# Antibody swaps against a pentapeptide repeat-containing protein

The target was a pentapeptide repeat-containing protein from Nocardia jinanensis.

Target sequence: MLLSGSGLDFTNSDLSGLDLLGAELSEAILTDVKLIGTDLYTAWLTAADIRRADLSGADLRKVQGRGCHAQHAVFHGADL

Starting antibody, numbered sequentially along each chain: VH: QVQLVQSGAELKKPGASVKLSCKASGYTFTDYEMSWVKQATGQGLEWIGEIVIEKLRAYYNEKFKGRATLTADKSTSTAYMELRSLRSEDSAVYFCARDDLPKGFDIWGTGTTVTVSS VL: DIQMTQSPSSLSASVGDRVTITCKASDHLYGDLAWYQQKPGQAPRLLISGASSLQTGVPSRFSGSGTGKDYTLTISSLQPEDFATYYCQQAARRLRTFGGGTKVEIK

This is the structural model for those sequences.
């Protein structure tokens, strides 16, 4: 599945372990999404909604996350 | 000293291809993305695309998709941009620029002038 | 795509003048806006990132401000070396876009 959907709704999806390097996810709705171990290196998350998402073990280096809603998101072992 | 040195000017005919180089020095090449920017006379600056050097993965402005190819050689710290099917409106100066996310393009190359004429 | 509308396209000013350049985005940038200076025959130079963060080595007479869709570059007292073209650029999306530029000329 190609995830280049700025503004798309992924609520409750499991995107764990995916290669989302450089992905354009600005304004995406990622509430309650599993992103465990996901490669998000250089991804674009401007104004994305990641509330309650599980980003444990994700590669979040160089992520553009300005304006992101991240309340209750989990980042255990994530690479920042 | 951090610098990006670009290849010399190119004179091309319509329909040809050009491959421009951008040699980086003074920093760890794989730590930064590299963007390419077009500047035609009177049109300002236009982003062509970027390559994530660490992973050698490129992303493009749709206006250039299918005609532009961004590559890099980690062993020589050199980034490349190839532009195919050249048209007269491709006549411009082309810059490489180090992408220091989130700060923007903090180091720019010297620019390469490409002239496309029949 | 985020369109950047920069104004004015040109202006004439004297040394010592206060100069203000504006940039309007078609969508909210969340402060992800940069300003560049370019002199003839040279590459652009990054002045300001994150709407207001001055790059190392850039004189303090340059300042940036703005939120949302509306951003401003101010030169508090124009110096001879400041006669150049200025560009804004959004970095809120992977597709980076620039304003059309503002040429600052000597009066």
């Amino acid at each position: 599945m190609l995830l280049s959907g700025s503004g798309l709704d992924f609520t409750n999806s499991d995107l764990s372990g995916l290669d989302l390097l450089g992905a354009e996810l600005s304004e995406a709705i990622l509430t309650d999404v599993k992103l465990i171990g996901t490669d998000l290196y250089t991804a674009w998350l401007t104004a994305a909604d990641i509330r309650r998402a599980d980003l444990s073990g994700a590669d979040l280096r160089k992520v553009q996350g300005r304006g992101c809603h991240a309340q209750h998101a989990v980042f255990h072992g994530a690479d920042l | 000293q951090v610098q990006l040195v670009q290849s010399g000017a190119e004179l091309k005919k319509p329909g040809a291809s050009v491959k421009l180089s951008c040699k980086a020095s003074g920093y760890t090449f794989t730590d930064y993305e590299m963007s390419w920017v077009k500047q035609a006379t009177g049109q300002g600056l236009e982003w062509i695309g970027e390559i994530v050097i660490e992973k050698l993965r490129a992303y493009y402005n749709e206006k250039f998709k299918g005609r532009a190819t961004l590559t890099a050689d980690k062993s020589t710290s050199t980034a490349y941009m190839e532009l195919r099917s050249l048209r007269s409106e491709d006549s411009a100066v082309y810059f490489c620029a180090r992408d220091d996310l989130p700060k923007g393009f903090d180091i720019w190359g010297t620019g390469t002038t490409v002239t496309v004429s029949s | 795509d985020i369109q950047m509308t920069q104004s004015p396209s040109s202006l004439s000013a004297s040394v010592g003048d206060r100069v203000t350049i504006t940039c309007k985005a078609s969508d909210h940038l969340y402060g992800d806006l940069a300003w560049y200076q370019q002199k003839p025959g040279q590459a652009p130079r990054l002045l300001i990132s994150g709407a207001s963060s001055l790059q190392t080595g850039v004189p303090s007479r340059f300042s940036g401000s703005g939120t949302g869709k509306d951003y401003t570059l101010t030169i508090s007292s124009l110096q001879p070396e400041d006669f150049a073209t200025y560009y804004c650029q959004q970095a809120a999306r992977r597709l980076r876009t620039f304003g059309g530029g503002t040429k600052v000329e000597i009066k």

Nothing was measured in the lab, so every structure and effect below is a computed prediction.

## VH R57I and VL R96I

VH R57 formed a salt bridge with target D19 and lay against L21, while VL R96 rested on target W44. Introduced into the starting design, the two isoleucines produced a large predicted loss in binding.

No reliable pose emerged. Isoleucine lacks arginine's charge and reach, so either swap could have been responsible.

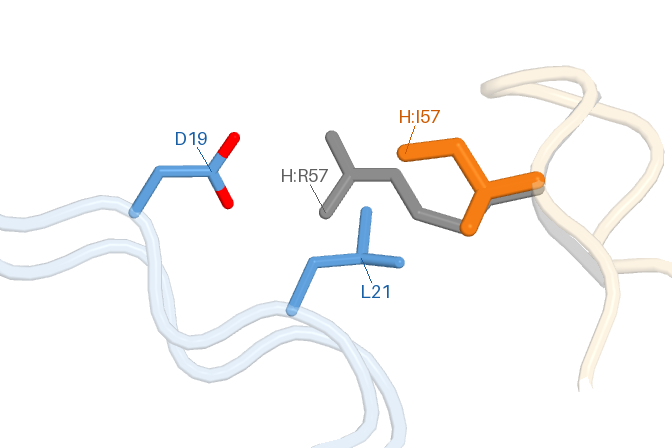
VH R57I beside target D19 and L21, with the old side chain gray, the new one orange and target residues blue. Each close-up shows one of several predicted models, with close polar atoms joined by dashes; a bond that most other predictions lack is treated as absent in the text.

## VL R94I

VL R94 hydrogen-bonded to the backbone of target G22, used its own backbone to bond with E24, and packed against E24 and W44. With isoleucine there, predicted binding suffered.

I94 kept the packing and the E24 bond and also touched target L2, but lost the G22 bond. Extra nonpolar contact apparently could not replace arginine's polar tip.

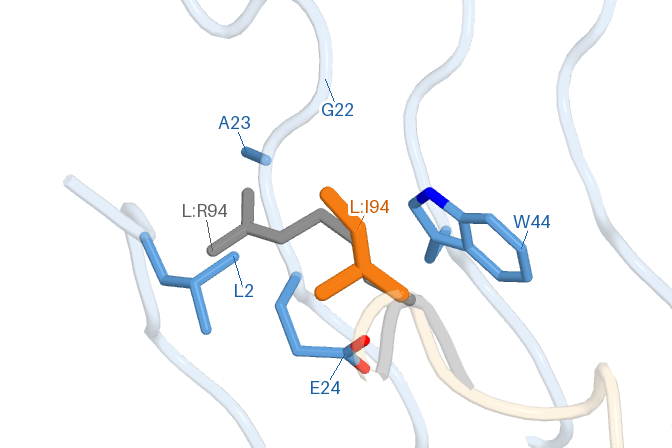
VL R94I with target L2, G22, A23, E24 and W44.

## VH E33R and VL Y30G

VH E33 touched target T42 and formed a salt bridge with K62. VL Y30 covered target T46, A47, R66 and G67, with its backbone hydrogen-bonded to R66. The prediction flagged a large affinity loss.

The complex could not be modelled with confidence. Plausibly, arginine repelled target K62, glycine left the tyrosine's patch bare, or both.

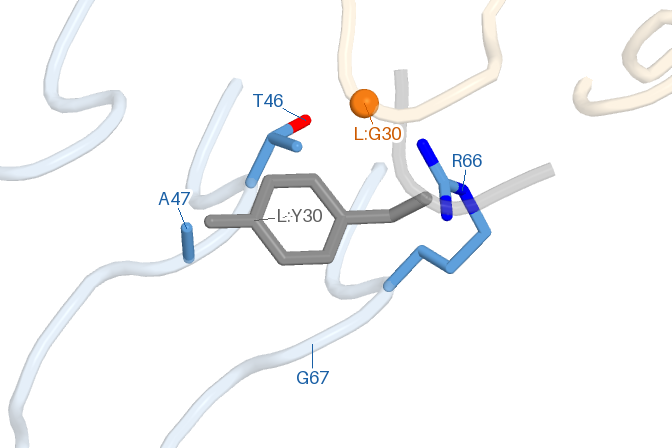
VL Y30G with target T46, A47, R66 and G67.

## VH E33D and VL Y30R

This variant shortened VH E33, the partner of target K62, and put arginine in place of the VL Y30 ring beside target R66. Together, the swaps produced a steep drop in computed binding.

Again the pose was uncertain. Aspartate may have fallen short of the lysine, and the new arginine may have been repelled by target R66.

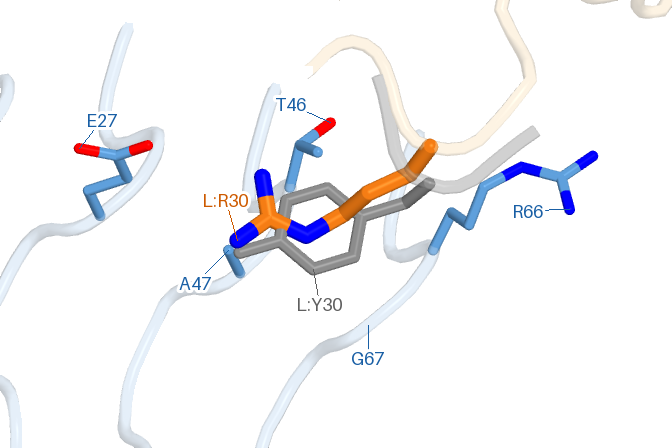
VL Y30R with target E27, T46, A47, R66 and G67.

## VL R93Y and VL R94H

VL R93 touched target S26 and paired with E27, while VL R94 engaged target G22, E24 and W44. With both replaced, modelled binding weakened.

Y93 stayed on target S26 but lost the salt bridge. H94 kept the G22 bond and packed on L2, G22, E24 and W44, though its backbone bond to E24 disappeared. Removing two positive charges near two target glutamates was a likely cost.

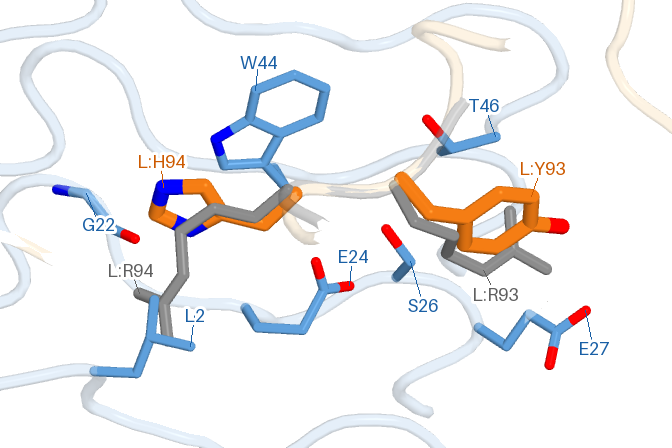
VL R93Y and R94H with target L2, G22, E24, S26, E27, W44 and T46.

## VH E54R and VL A92S

VH E54 lay against target Y41, and the backbone of VL A92 hydrogen-bonded to target T46. This pair was flagged for a predicted affinity gain and became the incumbent.

R54 kept the Y41 contact and added salt bridges to target D39 and D59, despite the nearby positive R61. S92 preserved the T46 bond. Meanwhile, VH K55 left target Y41 and VL R93 left S26. Removing an acid near two aspartates plausibly helped, although neither swap was tested alone.

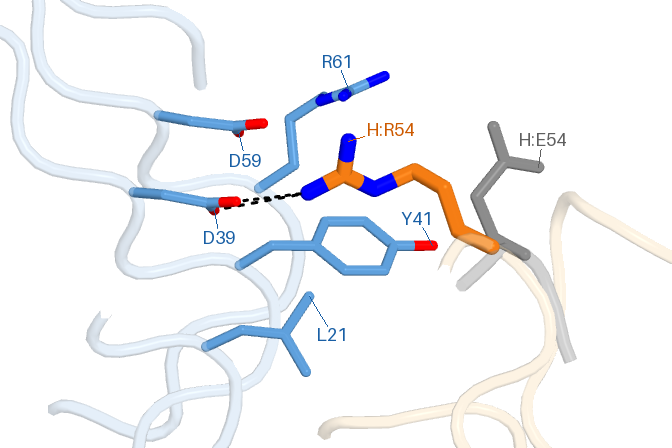
VH E54R with target L21, D39, Y41, D59 and R61.

## VH R54F and VL R94Y

VH R54 bridged to target D39 and D59, and VL R94 bonded with target G22 and E24. Introduced into the incumbent, the two aromatics produced a large loss in expected binding.

F54 retained only the packing on target Y41. Y94 touched target L2, E24 and W44 but made neither hydrogen bond, and VL R93 picked up T46. The decline fitted the earlier losses at VL 94, though F54 may have contributed.

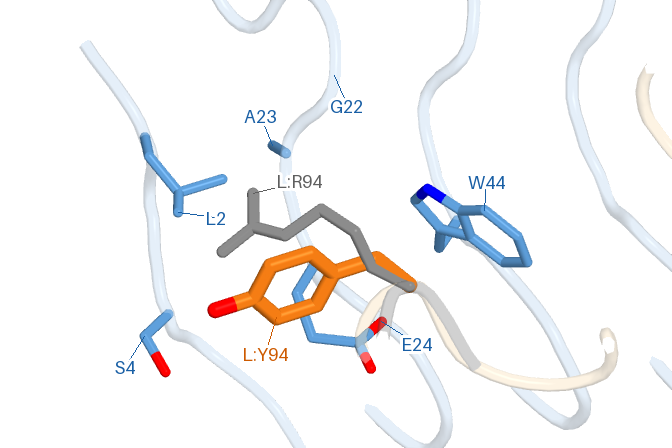
VL R94Y with target L2, S4, G22, A23, E24 and W44.

## VL Y30K

The ring of VL Y30 spanned target T46, A47, R66 and G67. When lysine alone replaced it, predicted binding suffered.

K30 held on to target T46 and R66, including the backbone bond, but lost A47 and G67. VL R93 regained target S26. A slender, positive chain probably suited this arginine-bordered patch less well than a ring.

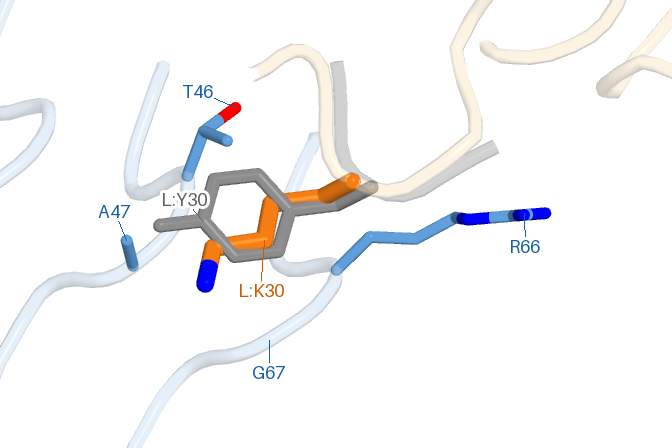
VL Y30K with target T46, A47, R66 and G67.

## VH R54Y and VH D99S

VH R54 contacted target D39, Y41 and D59, whereas VH D99 had no steady partner on the target. The prediction flagged little change in affinity, and the incumbent stayed.

Y54 packed on target Y41 without the salt bridges, and S99 made no lasting contact. Either those bridges mattered little, or removing the aspartate offset their loss.

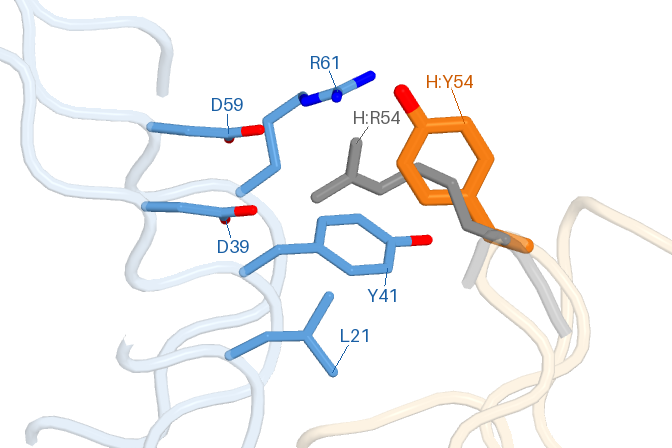
VH R54Y with target L21, D39, Y41, D59 and R61.

## VH E33Q and VL Y30N

Neutral amides replaced VH E33, which paired with target K62, and VL Y30, which covered the patch from target T46 to G67. In the incumbent, these swaps produced a predicted loss in binding.

Q33 still touched target T42 but had no salt bridge. N30 kept target T46 and R66 while giving up A47 and G67, and VL R93 returned to S26. The missing charge and the smaller footprint were both plausible causes.

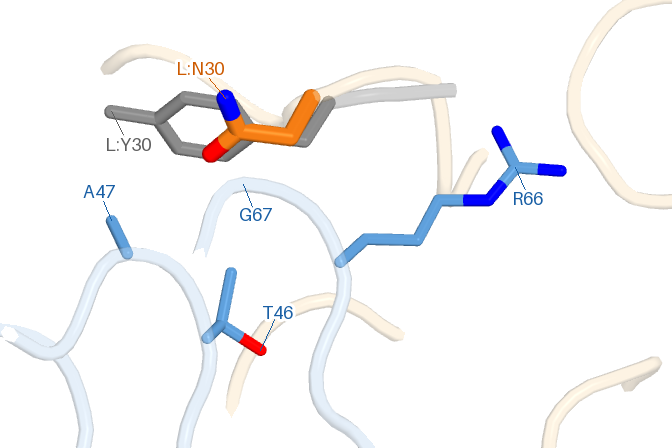
VL Y30N with target T46, A47, R66 and G67.

## VH T30Y

VH T30 only grazed target Y41. With tyrosine in its place, computed binding was essentially unaffected, and the swap was not kept.

The ring also just brushed target Y41, suggesting a peripheral position. Nearby, VH V52 gained target T42 and VH R54 hydrogen-bonded to Y41, while R54 lost target D59 and VH Y59 lost L2.

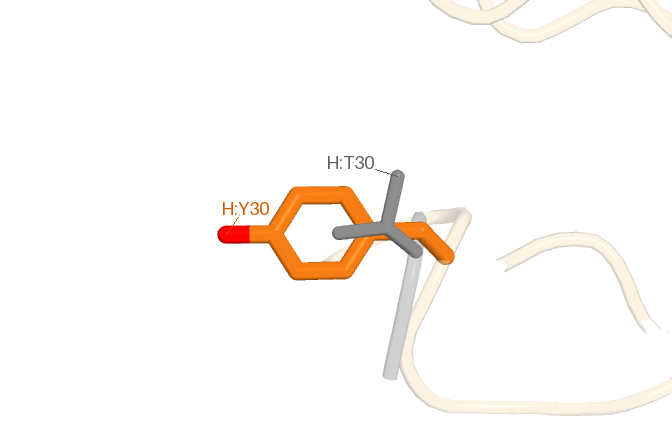
VH T30Y, with no target residue close enough to be drawn.

## VL Y30W and VL R93S

VL Y30 packed on its patch and bonded to target R66, while VL R93 paired with target E27. The model flagged this variant for a large affinity loss.

W30 covered target T46, A47 and G67 but lost R66, and S93 merely skimmed W44. VL S92 lost its bond to target T46 and VH Y59 left G22, although VL R94 gained a salt bridge with E24. The bulkier ring, the missing E27 pairing or both may have unsettled the fit.

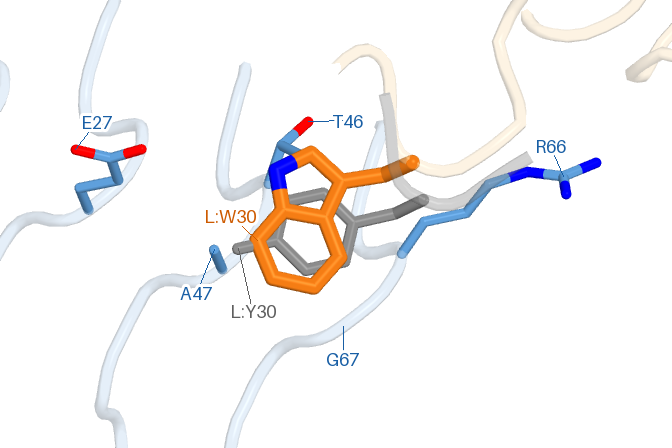
VL Y30W with target E27, T46, A47, R66 and G67.

## VL D32A and VL A91D

VL D32 packed against target R66 and formed a salt bridge with it, and the backbone of VL A91 hydrogen-bonded to target Q64. Introduced together, the swaps produced a predicted gain in binding and gave a new incumbent.

A32 scarcely reached target Q64 and R66, while D91 kept the backbone bond. VH P102 settled against target Q64, and VL R93 regained S26. Relocating the acid may have allowed a closer fit, but the contacts did not clearly explain a gain that cost a salt bridge.

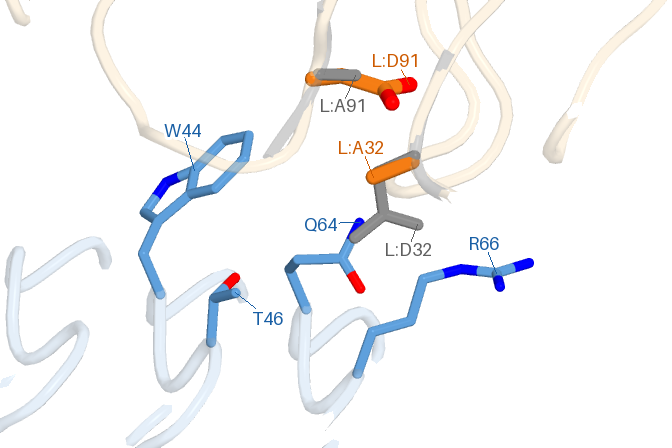
VL D32A and A91D with target W44, T46, Q64 and R66.

## VH Y59R and VH P102A

VH Y59 hydrogen-bonded to the backbone of target L21 and rested on G22, while VH P102 touched target Q64. After both swaps, modelled binding declined.

R59 packed on target L2 and G22 and bonded to T42 instead of L21. A102 still touched target Q64. Among other shifts, VH K55 neared the like-charged target R61, VH E33 lost its packing on T42, and VL Y30 lost its packing on R66. A displaced hydrogen bond or a loop loosened without proline could have been the cause.

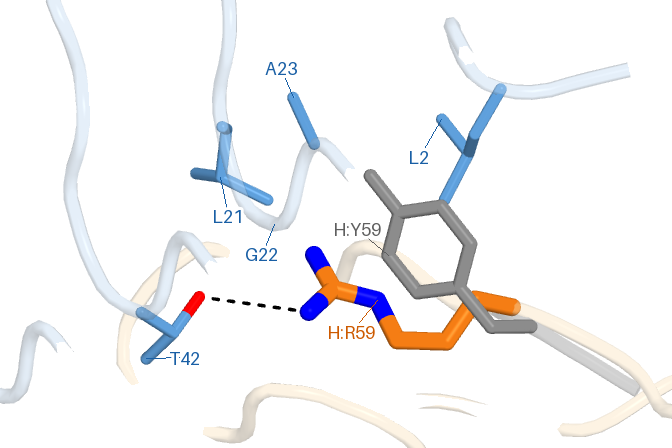
VH Y59R with target L2, L21, G22, A23 and T42.

## VL S92F

VL S92 engaged target T46 through a backbone hydrogen bond. Phenylalanine here was flagged for a predicted affinity loss.

F92 kept that bond and spread over target S26, E27, T46 and A47, and VL R93 gained a bond to S26. However, VL Y30 lost its packing on target T46 and R66. The new ring seemed to crowd its neighbor, showing how added contacts can displace more useful ones.

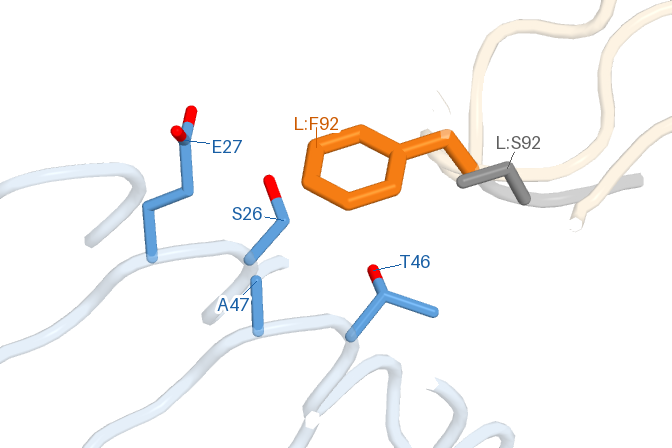
VL S92F with target S26, E27, T46 and A47.

## VL Y30D and VL R96Y

VL Y30 lay across target T46, A47, R66 and G67, and VL R96 leaned on target W44. Placed in the incumbent, the swaps produced a sharp fall in predicted binding.

D30 lost target A47 and the backbone bond to R66, and formed no salt bridge. Y96 still touched target W44. New bonds from VL S92 to target S26 and VL R94 to L3 did not compensate. Losing the Y30 ring probably hurt again, though Y96 may have shared the blame.

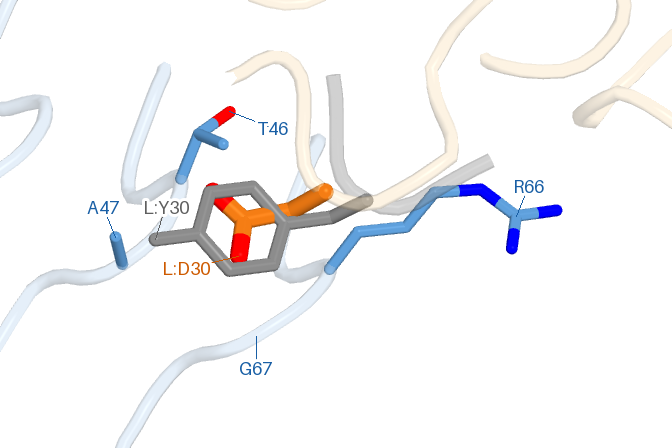
VL Y30D with target T46, A47, R66 and G67.

## VH D99T

In the incumbent, VH D99 made only glancing contact with target K62. With threonine there, predicted binding improved, and the swap was kept.

T99 had no steady target contact, but VH E33 and L101 now packed on target K62, and VH V52 on T42. The benefit was probably indirect, with a small neutral residue letting its neighbors settle around the lysine. Serine might have done likewise in the earlier pairing with VH R54Y.

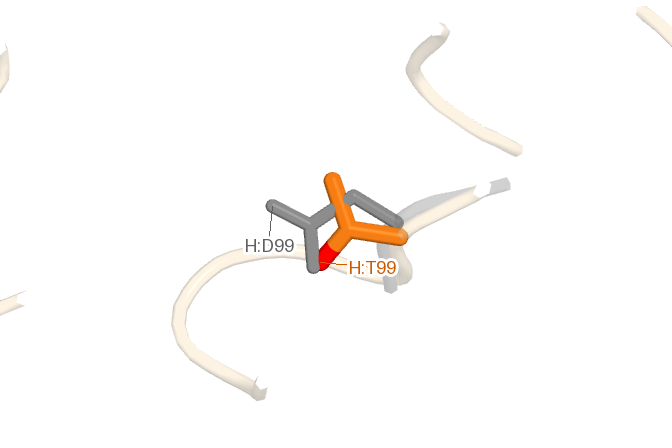
VH D99T, with no target residue close enough to be drawn.

## What the target wanted from a binder

The best design carried VH E54R and D99T with VL D32A, A91D and A92S. It had a confidently modelled interface and was predicted to bind far better than the start.

Final sequence: VH: QVQLVQSGAELKKPGASVKLSCKASGYTFTDYEMSWVKQATGQGLEWIGEIVIRKLRAYYNEKFKGRATLTADKSTSTAYMELRSLRSEDSAVYFCARTDLPKGFDIWGTGTTVTVSS VL: DIQMTQSPSSLSASVGDRVTITCKASDHLYGALAWYQQKPGQAPRLLISGASSLQTGVPSRFSGSGTGKDYTLTISSLQPEDFATYYCQQDSRRLRTFGGGTKVEIK

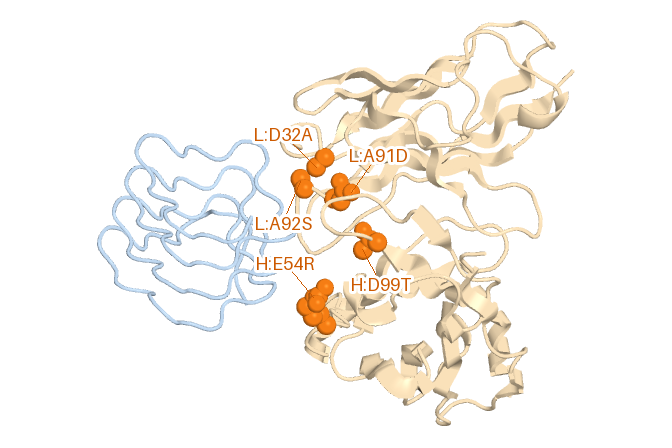
The whole final complex, with the target pale blue, the binder pale orange and side chains that differ from the start as orange spheres.

The predictions favored acids around target K62, supplied in the final model by VH E33 and D100, with VH L101 and P102 packed alongside and neutral threonine at VH 99. They favored tyrosine at VL 30 for target T46, A47, R66 and G67, and arginine at VL 94 for G22, E24 and W44. VL 92 did best small, bonding to target T46 through its backbone.

Arginines at VH 57, VL 93 and VL 96 met target D19, E27 and W44 respectively, and VH Y59 bonded to target L21. Keeping them was favored, though they were only changed in pairs. The gains from VH R54 with VL S92, and VL A32 with D91, likewise belonged to pairs. VH 54 consistently packed on target Y41, but its salt bridges were absent from the final model.

The predictions argued against neutralizing or reversing the charge facing target K62, replacing VL Y30, crowding it from VL 92, or trading the polar contacts of VL R94 for nonpolar bulk.